The target is a protein from Archelosauria that contains a cytosolic fatty-acid binding domain, and the sequence used here may cover only that domain.

Target sequence: MVDAFVGTWKLVDTNNFDEYMKALGVGFATRQVAGFTKPTTIIELDGDKVTVKTQSTFKNTEITFKLGEEFDETTADDRHVKSLVTLDGGKLIHVQKWEGKETSLVRELKDGKLVLTLTMGNVVSTRTYEKAT

The site centres on a largely hydrophobic helical surface formed by target residues F28, A29, T30, Q32, V33 and F36. Neighbouring target loops add G25, G27, T37, K38, T57 and F58, and a strand contributes R79. The binder is a 123-residue nanobody, numbered sequentially rather than by an antibody scheme.

Starting nanobody: EVQLVESGGGLVQPGGSLTLSCAASGFTVSSHLMAWYRQAPGKKRELVAYIVKDGATGYMDSVKGRFTISRDNAKNSVYLQMNSLRAEDTAVYYCAKIDFGPLGYNGGDKAYWGQGTLVTVSS

This is the structural model for those sequences.
């Protein structure tokens, strides 16, 4: 099931991302720059270790984790969070917790596309990626 | 201490050109995301152009092909070349150093701004 997410994925659509970033506390100047970028997400699997890379002209990030095991993450917007990634119902569910707050990043495959759903409180954003390779 | 000083604004006719300069001190421009923003009367401040650490640039659609952001690392300065100026380009232009810190407050920027330089495009 995680194997299906493996690949290089390019952003092709986005919805409500500015409001999601605002809910995270990302400042106005940064949100405008981030909103102009179209990142590539690379997902790799090596045994039981999953690596998710996000690459753009703006910022690059990389995390490596095992499903069900909490890990420390420094996010693109420079939060220091406790992260847990699980697989449930064909969805790759990533929860970040910091300072009593929580956000989720849920990846699922729909019609051959990778759909990333970002949730912070009442704010929901979707970002859609297509496979490049 | 971080300081950004914009200059080069002025009155110009439609179709004219101006070069804005941003002299930086207290940090190295080539190590940071630098940007130009503008604020027209009665409007919200908006991104015009940015240049990131590795030299990649971005522009708002209405200025693509007319404006060019650049930097001079030896002078620790950022520039905005504005060509084919239009009345709608009239605004106060701000240089910004955009910083990602752990202190991102709700509704606040972790950004350092200059004082701004006024560009007026009018016949």
């Amino acid at each position: 099931m995680v194997d299906a997410f493996v690949g290089t994925w390019k952003l092709v659509d986005t919805n409500n991302f500015d409001e999601y970033m605002k809910a995270l506390g990302v400042g106005f100047a940064t949100r405008q720059v981030a909103g102009f970028t179209k990142p590539t997400t690379i997902i790799e699997l090596d045994g039981d270790k999953v690596t998710v890379k996000t690459q753009s002209t703006f910022k690059n990030t990389e995390i490596t984790f095992k499903l069900g095991e909490e890990f420390d993450e420094t996010t693109a917007d420079d939060r220091h969070v406790k992260s847990l990634v699980t697989l449930d119902g064909g969805k790759l569910i990533h929860v970040q917790k910091w300072e009593g707050k929580e956000t989720s990043l849920v990846r699922e495959l729909k019609d051959g596309k990778l759909v990333l759903t970002l949730t912070m409180g009442n704010v929901v954003s979707t970002r859609t990626y297509e496979k490049a390779t | 201490e971080v300081q950004l000083v914009e200059s080069g604004g002025g009155l110009v006719q439609p179709g004219g050109s101006l070069t804005l300069s941003c002299a930086a001190s207290g940090f190295t421009v080539s190590s940071h995301l630098m940007a130009w923003y503008r604020q027209a009367p009665g409007k919200k401040r908006e991104l015009v152009a940015y240049i990131v650490k590795d030299g990649a640039t971005g522009y708002m659609d209405s200025v693509k092909g007319r404006f060019t952001i650049s930097r001079d690392n030896a002078k620790n300065s950022v520039y905005l070349q504005m060509n084919s100026l239009r009345a709608e380009d009239t605004a106060v232009y701000y240089c910004a150093k955009i910083d990602f810190g752990p202190l991102g407050y709700n509704g606040g920027d972790k950004a350092y701004w200059g004082q701004g330089t006024l560009v007026t495009v009018s016949s």

At the outset, the binder's framework residues Y37, L47 and M60 lie along target A29, Q32, V33 and F36, while all three binding loops (CDR1 to CDR3) add contacts. All structures and binding outcomes described here are computational predictions, not experimental measurements. Each design is made from the running best and compared with it.

The first design carries N106R in CDR3, where the asparagine only grazes target L24 and G25. It ranks level with the starting nanobody. The arginine keeps just a faint contact with target G25, which suggests that the position is too peripheral for its charge to matter.

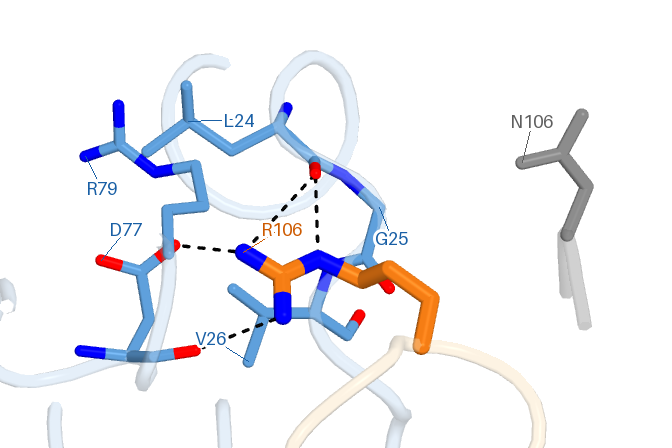
N106R near target L24, G25 and R79, with the old side chain gray, the new one orange and target residues blue. Dashes in these pictures mark polar contacts in a single prediction; a bond that most other predictions lack is treated as absent in the text.

The next design combines I98R, G101A and G104K in CDR3. I98 rests on target A29, while G101 and G104 brush target D78 and G25, respectively. The combination is predicted to diminish binding greatly, and no reliable pose emerges. Burying a charged arginine against the nonpolar helix is a plausible cause, although the loss of two flexible glycines may also count.

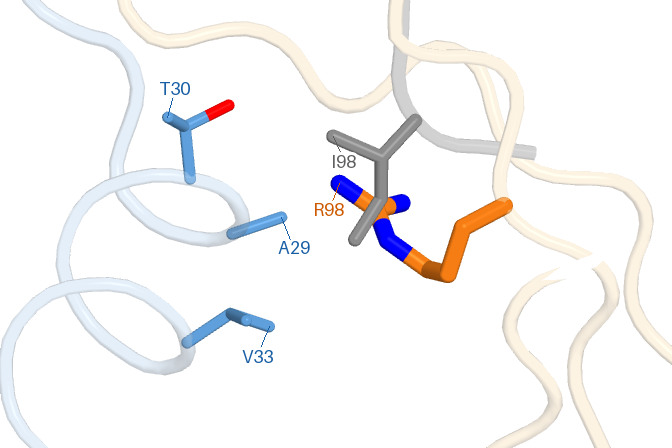
I98R beside target A29, T30 and V33.

F100E, P102F and G107P also alter CDR3. F100 lies against target T30 and F58, P102 skims target D78, and G107 has no stable contact. The ranking is essentially unchanged, so the starting nanobody remains the running best. In a shifted pose, E100 still meets target F58, perhaps through its methylene groups, while the other two new residues find no lasting partner.

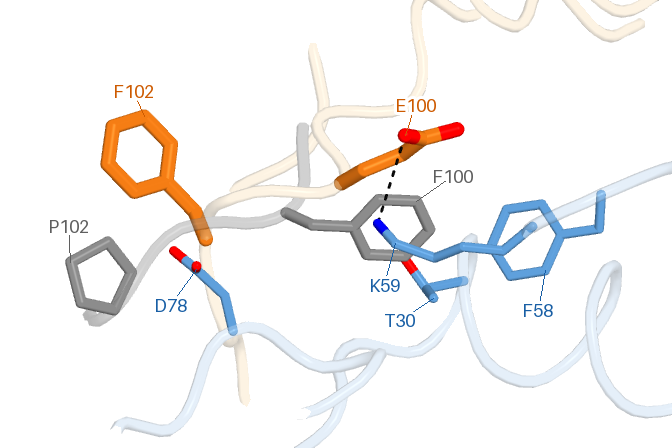
F100E and P102F with target T30, F58, K59 and D78.

In CDR2, Y50V replaces a tyrosine that sits against target V33. This design is inferior by the score and cannot be placed on the target with confidence. Valine is hydrophobic but short, and probably cannot fill the space that the aromatic ring occupies.

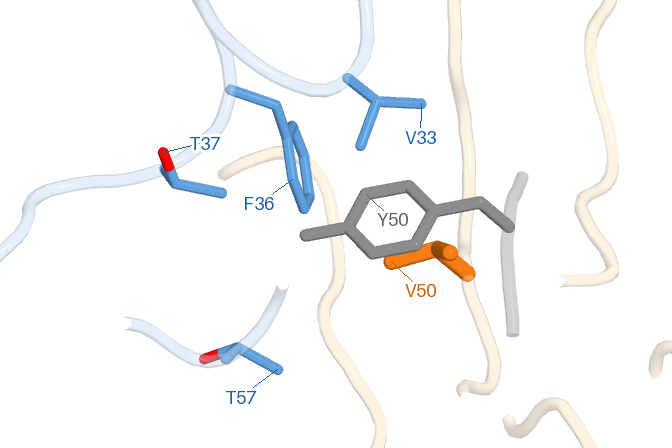
Y50V facing target V33, F36, T37 and T57.

L33F, Y50L and D109L change one residue in each CDR, at positions that touch target F58, V33 and G27, respectively. The design ranks far lower. Without a dependable pose, the contacts offer no explanation, and added bulk, a lost ring or a lost charge could each contribute.

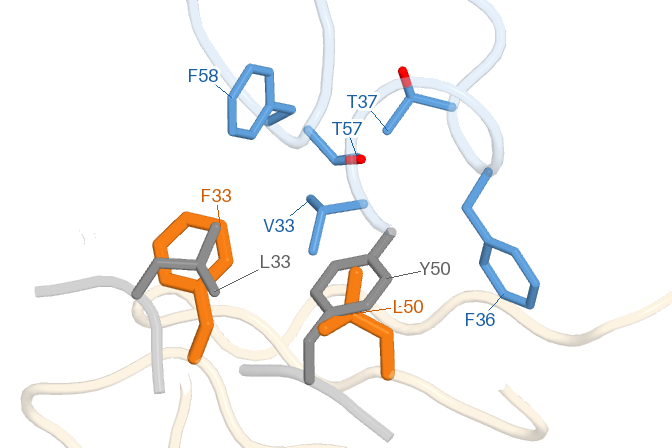
Y50L and L33F among target V33, F36, T57 and F58.

Another design joins G58D in CDR2 with G101K and N106R in CDR3. G58 makes no consistent contact, G101 lightly touches target D78, and N106 grazes target L24 and G25. Together the mutations are predicted to boost binding, and all three enter the running best. Binder D58 now lies against target F36 and T57, K101 just reaches the acidic target residues D77 and D78, and R106 has no stable partner. The added surface at position 58 and a favourable charge at 101 are both plausible contributors, but neither is tested alone.

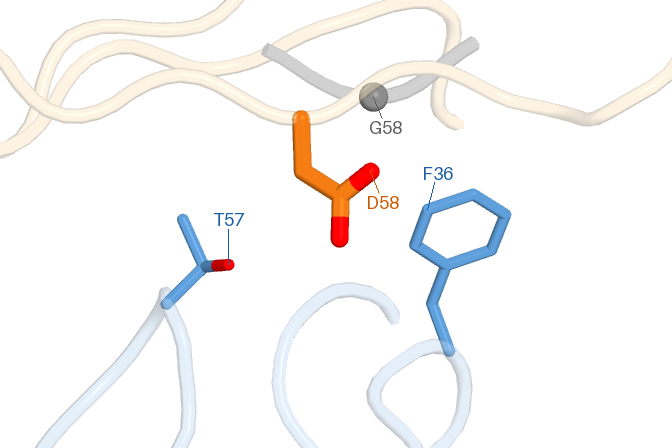
G58D next to target F36 and T57.

On this background, G104L gives a side chain to a CDR3 glycine that marginally contacts target E99. Predicted binding stays about the same, and the mutation is not kept. The leucine settles on no target residue, so its hydrophobic surface apparently goes unused.

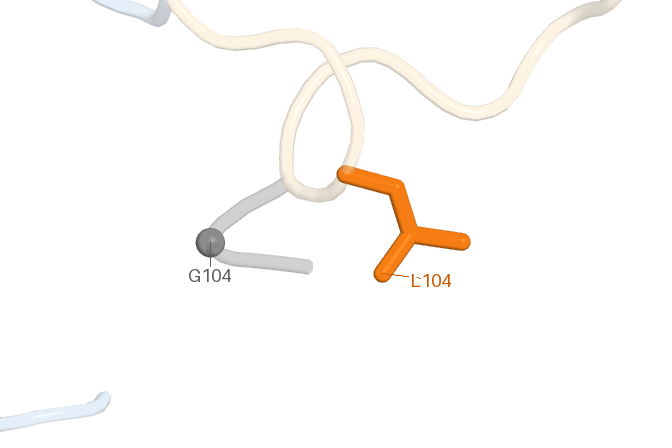
G104L, with the old binder overlaid on the new pose and no target residue near enough to draw.

I98Y puts an aromatic ring where the isoleucine touches target A29 and T30. The design ties with the running best, which stays as it is. The tyrosine contacts target A29 and V33, and the pose shifts so that binder A56 meets target T57 and binder D61 forms a salt bridge with target K38. However, binder Y37 and L47 lose their hydrogen bonds to target A29 and Q32, so gains and losses may cancel.

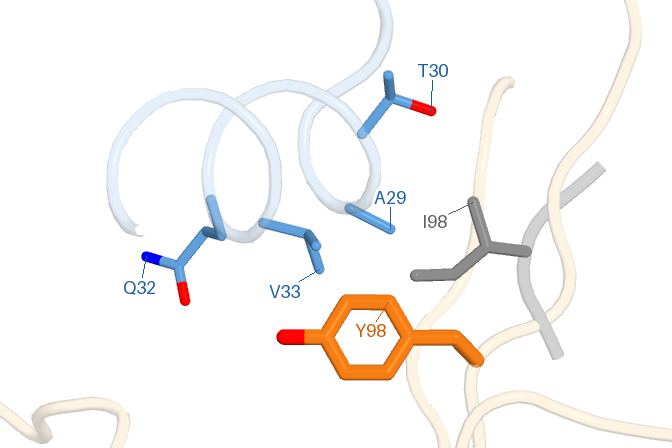
I98Y alongside target A29, T30, Q32 and V33.

L103E introduces an acid in place of a CDR3 leucine that leans on target R79 and W98. The ranking hardly moves, and leucine is retained. The glutamate holds no contact, even with the positively charged target R79, which implies that the leucine's packing contributes little.

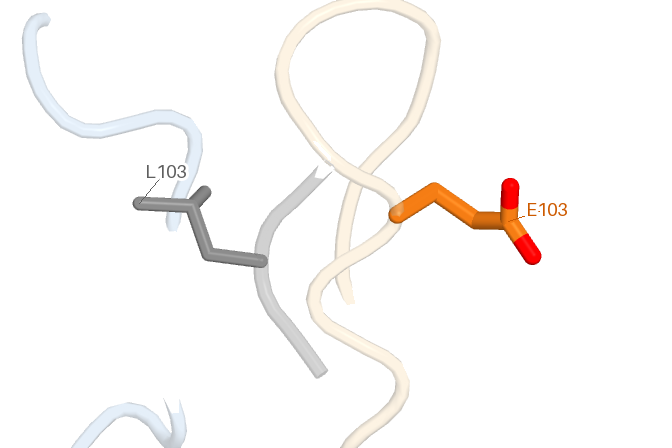
L103E, with the old binder superposed on the new pose and no target residue within drawing range.

D58N, I98F and L103I are then made together. D58 contacts target F36 and T57, I98 contacts target A29 and T30, and L103 contacts target R79 and W98. By the score, the result is markedly inferior. Binder F98 adds target V33 to its contacts, but N58 only skims the aspartate's partners, I103 disengages, and binder W113 comes away from target F28. These losses may outweigh the gain, though no single mutation can be blamed.

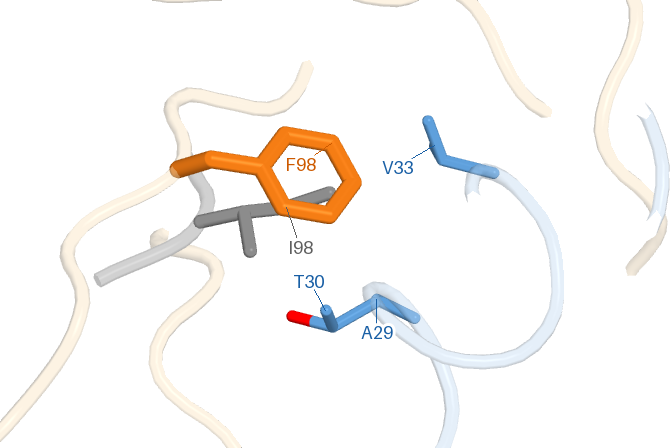
I98F with target A29, T30 and V33.

Y50L is next made alone. In the running best, the tyrosine lies against target V33, T57 and F58 and hydrogen-bonds to the backbone of that phenylalanine. The mutation is predicted to diminish binding. Leucine touches target V33 and F36 but loses the loop contacts, and binder L33 parts from target V33, although the salt bridge from binder D61 to target K38 appears. As with valine, hydrophobicity seems a poor substitute for the tyrosine's reach and hydroxyl group.

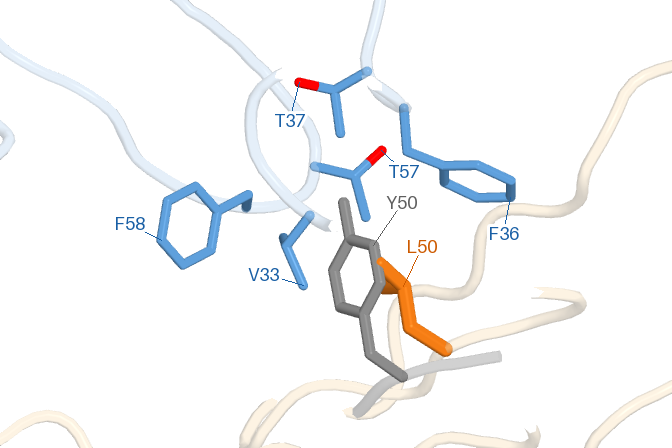
Y50L amid target V33, F36, T37, T57 and F58.

L103F enlarges the leucine that rests on target R79 and W98. The design ranks about equal to the running best and is set aside. The phenylalanine lies on target G25 instead. Since an acid and an aromatic ring fare alike here, the position appears tolerant.

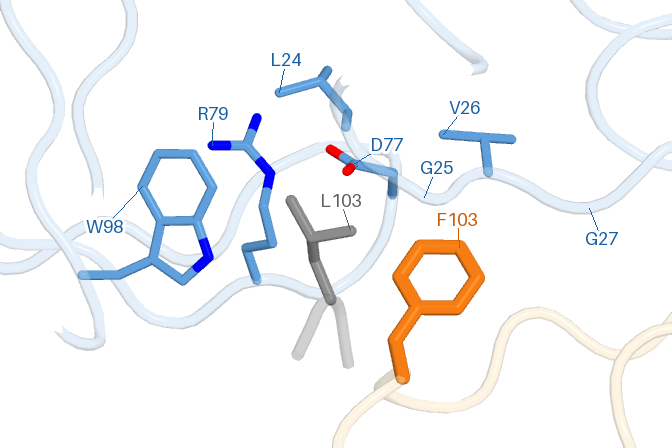
L103F near target G25, R79 and W98.

Near the end of CDR3, A111I replaces an alanine that scarcely reaches target A29. This design is superior by the score and becomes the running best. The isoleucine covers target F28 and A29, probably because a larger nonpolar side chain spans a gap that alanine leaves open. The pose also shifts, bringing binder A56 onto target T57, binder F100 onto target A29, and binder D61 into a salt bridge with target K38. In exchange, binder Y37 gives up its packing on target A29 and Q32 and its hydrogen bond to the A29 backbone.

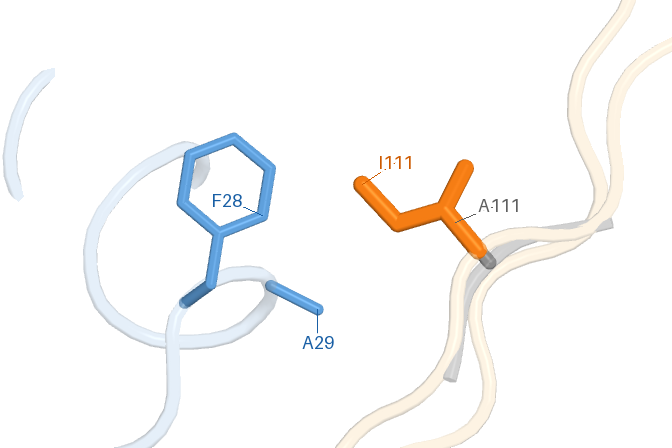
A111I beside target F28 and A29, with the old binder overlaid on the new pose.

I98F is now made by itself, in a pose where the isoleucine only brushes target A29 and V33. It ranks higher and is carried forward. The phenylalanine packs against both residues, although binder L47 loses its contact with target V33. The ring likely fills room left by the shifted pose. Its benefit may depend on that setting, since before A111I a tyrosine here is neutral and phenylalanine belongs to a far inferior combination.

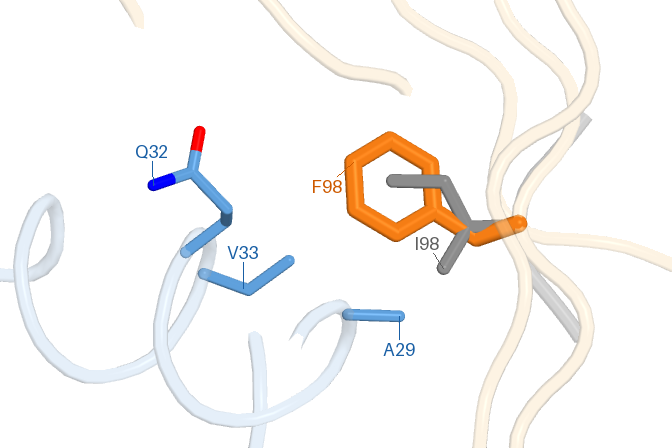
I98F facing target A29, Q32 and V33.

G104L is made again on the updated running best, in which the glycine has no regular target contact. There is no appreciable change in predicted binding, and glycine stays. The leucine again finds no partner, consistent with a position outside the interface.

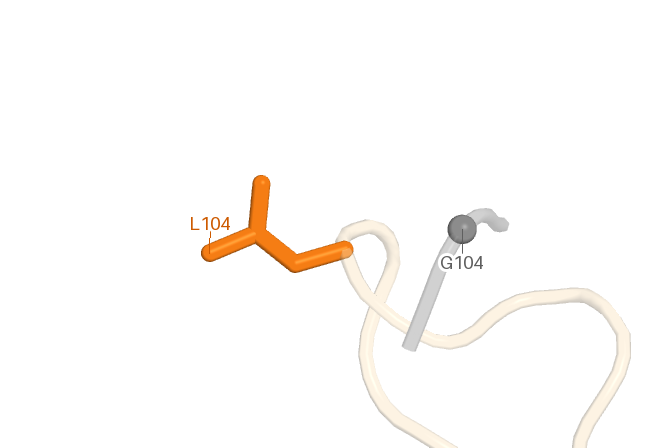
G104L, with the old binder laid over the new pose and no target residue close enough to show.

A further design combines Y50P, D109S and K110R. Y50 packs against target V33, F36 and T57 and hydrogen-bonds to target T37 and T57. D109 lies on target G27 and A29 and hydrogen-bonds to both the backbone and side chain of target T30, while K110 grazes target A29. These mutations are predicted to diminish binding sharply. The nanobody adopts a different pose, with P50 on target A29 and V33, S109 touching target F36 and bonding to its backbone, and R110 disengaged. Removing two hydrogen-bonding anchors is the likely cause, and proline may also distort the backbone, but the effects cannot be separated.

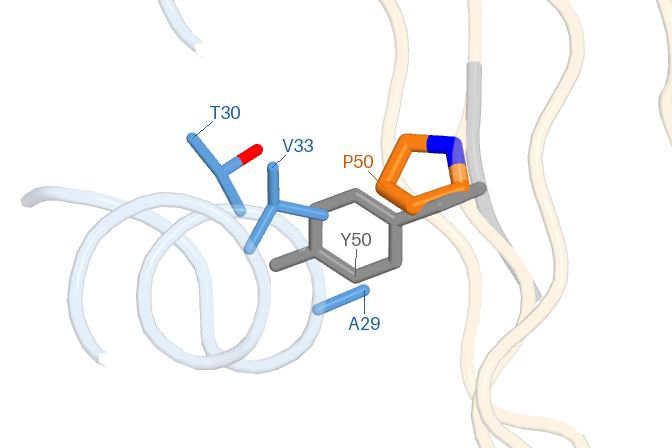
Y50P near target A29, T30 and V33, with the old binder superposed on the new pose.

The best design overall carries G58D, I98F, G101K, N106R and A111I. It ranks far higher than the starting nanobody, and its interface is predicted with confidence.

Final nanobody: EVQLVESGGGLVQPGGSLTLSCAASGFTVSSHLMAWYRQAPGKKRELVAYIVKDGATDYMDSVKGRFTISRDNAKNSVYLQMNSLRAEDTAVYYCAKFDFKPLGYRGGDKIYWGQGTLVTVSS

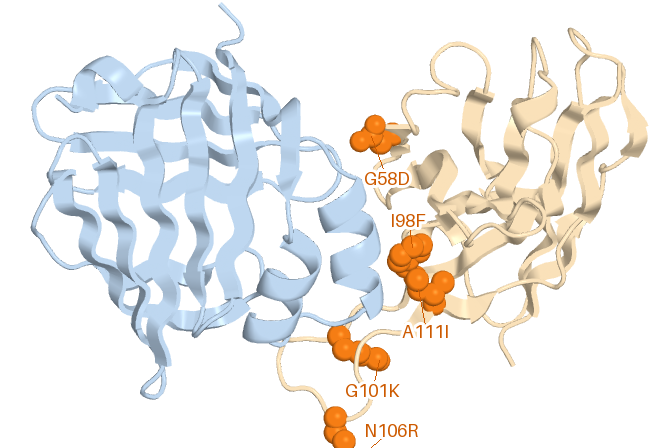
The final complex, with the target pale blue, the binder pale orange and side chains that differ from the start as orange spheres.

For this target, the predictions favour a binder that covers the helix with sizeable nonpolar side chains. Binder I111 covers target F28 and A29, and with it in place, binder F98 suits target A29 and V33. These are the two gains supported by single mutations. Binder F100 extends the patch to target T30 and F58, although it appears replaceable in the starting design, while binder L47, D58 and M60 gather around target F36.

Polar anchors border this patch. Position 50 favours tyrosine, whose ring packs on the helix while the residue hydrogen-bonds to target T37 and T57. Binder D109 bonds to target T30, binder Y37 to target Q32, and binder D61 pairs with target K38, though none of these three is tested alone. The predictions argue against smaller aliphatic residues at position 50 and, less certainly, against arginine at 98 or replacing the aspartates at 58 and 109. They suggest little to gain from added bulk or charge at the peripheral binder positions 103, 104 and 106.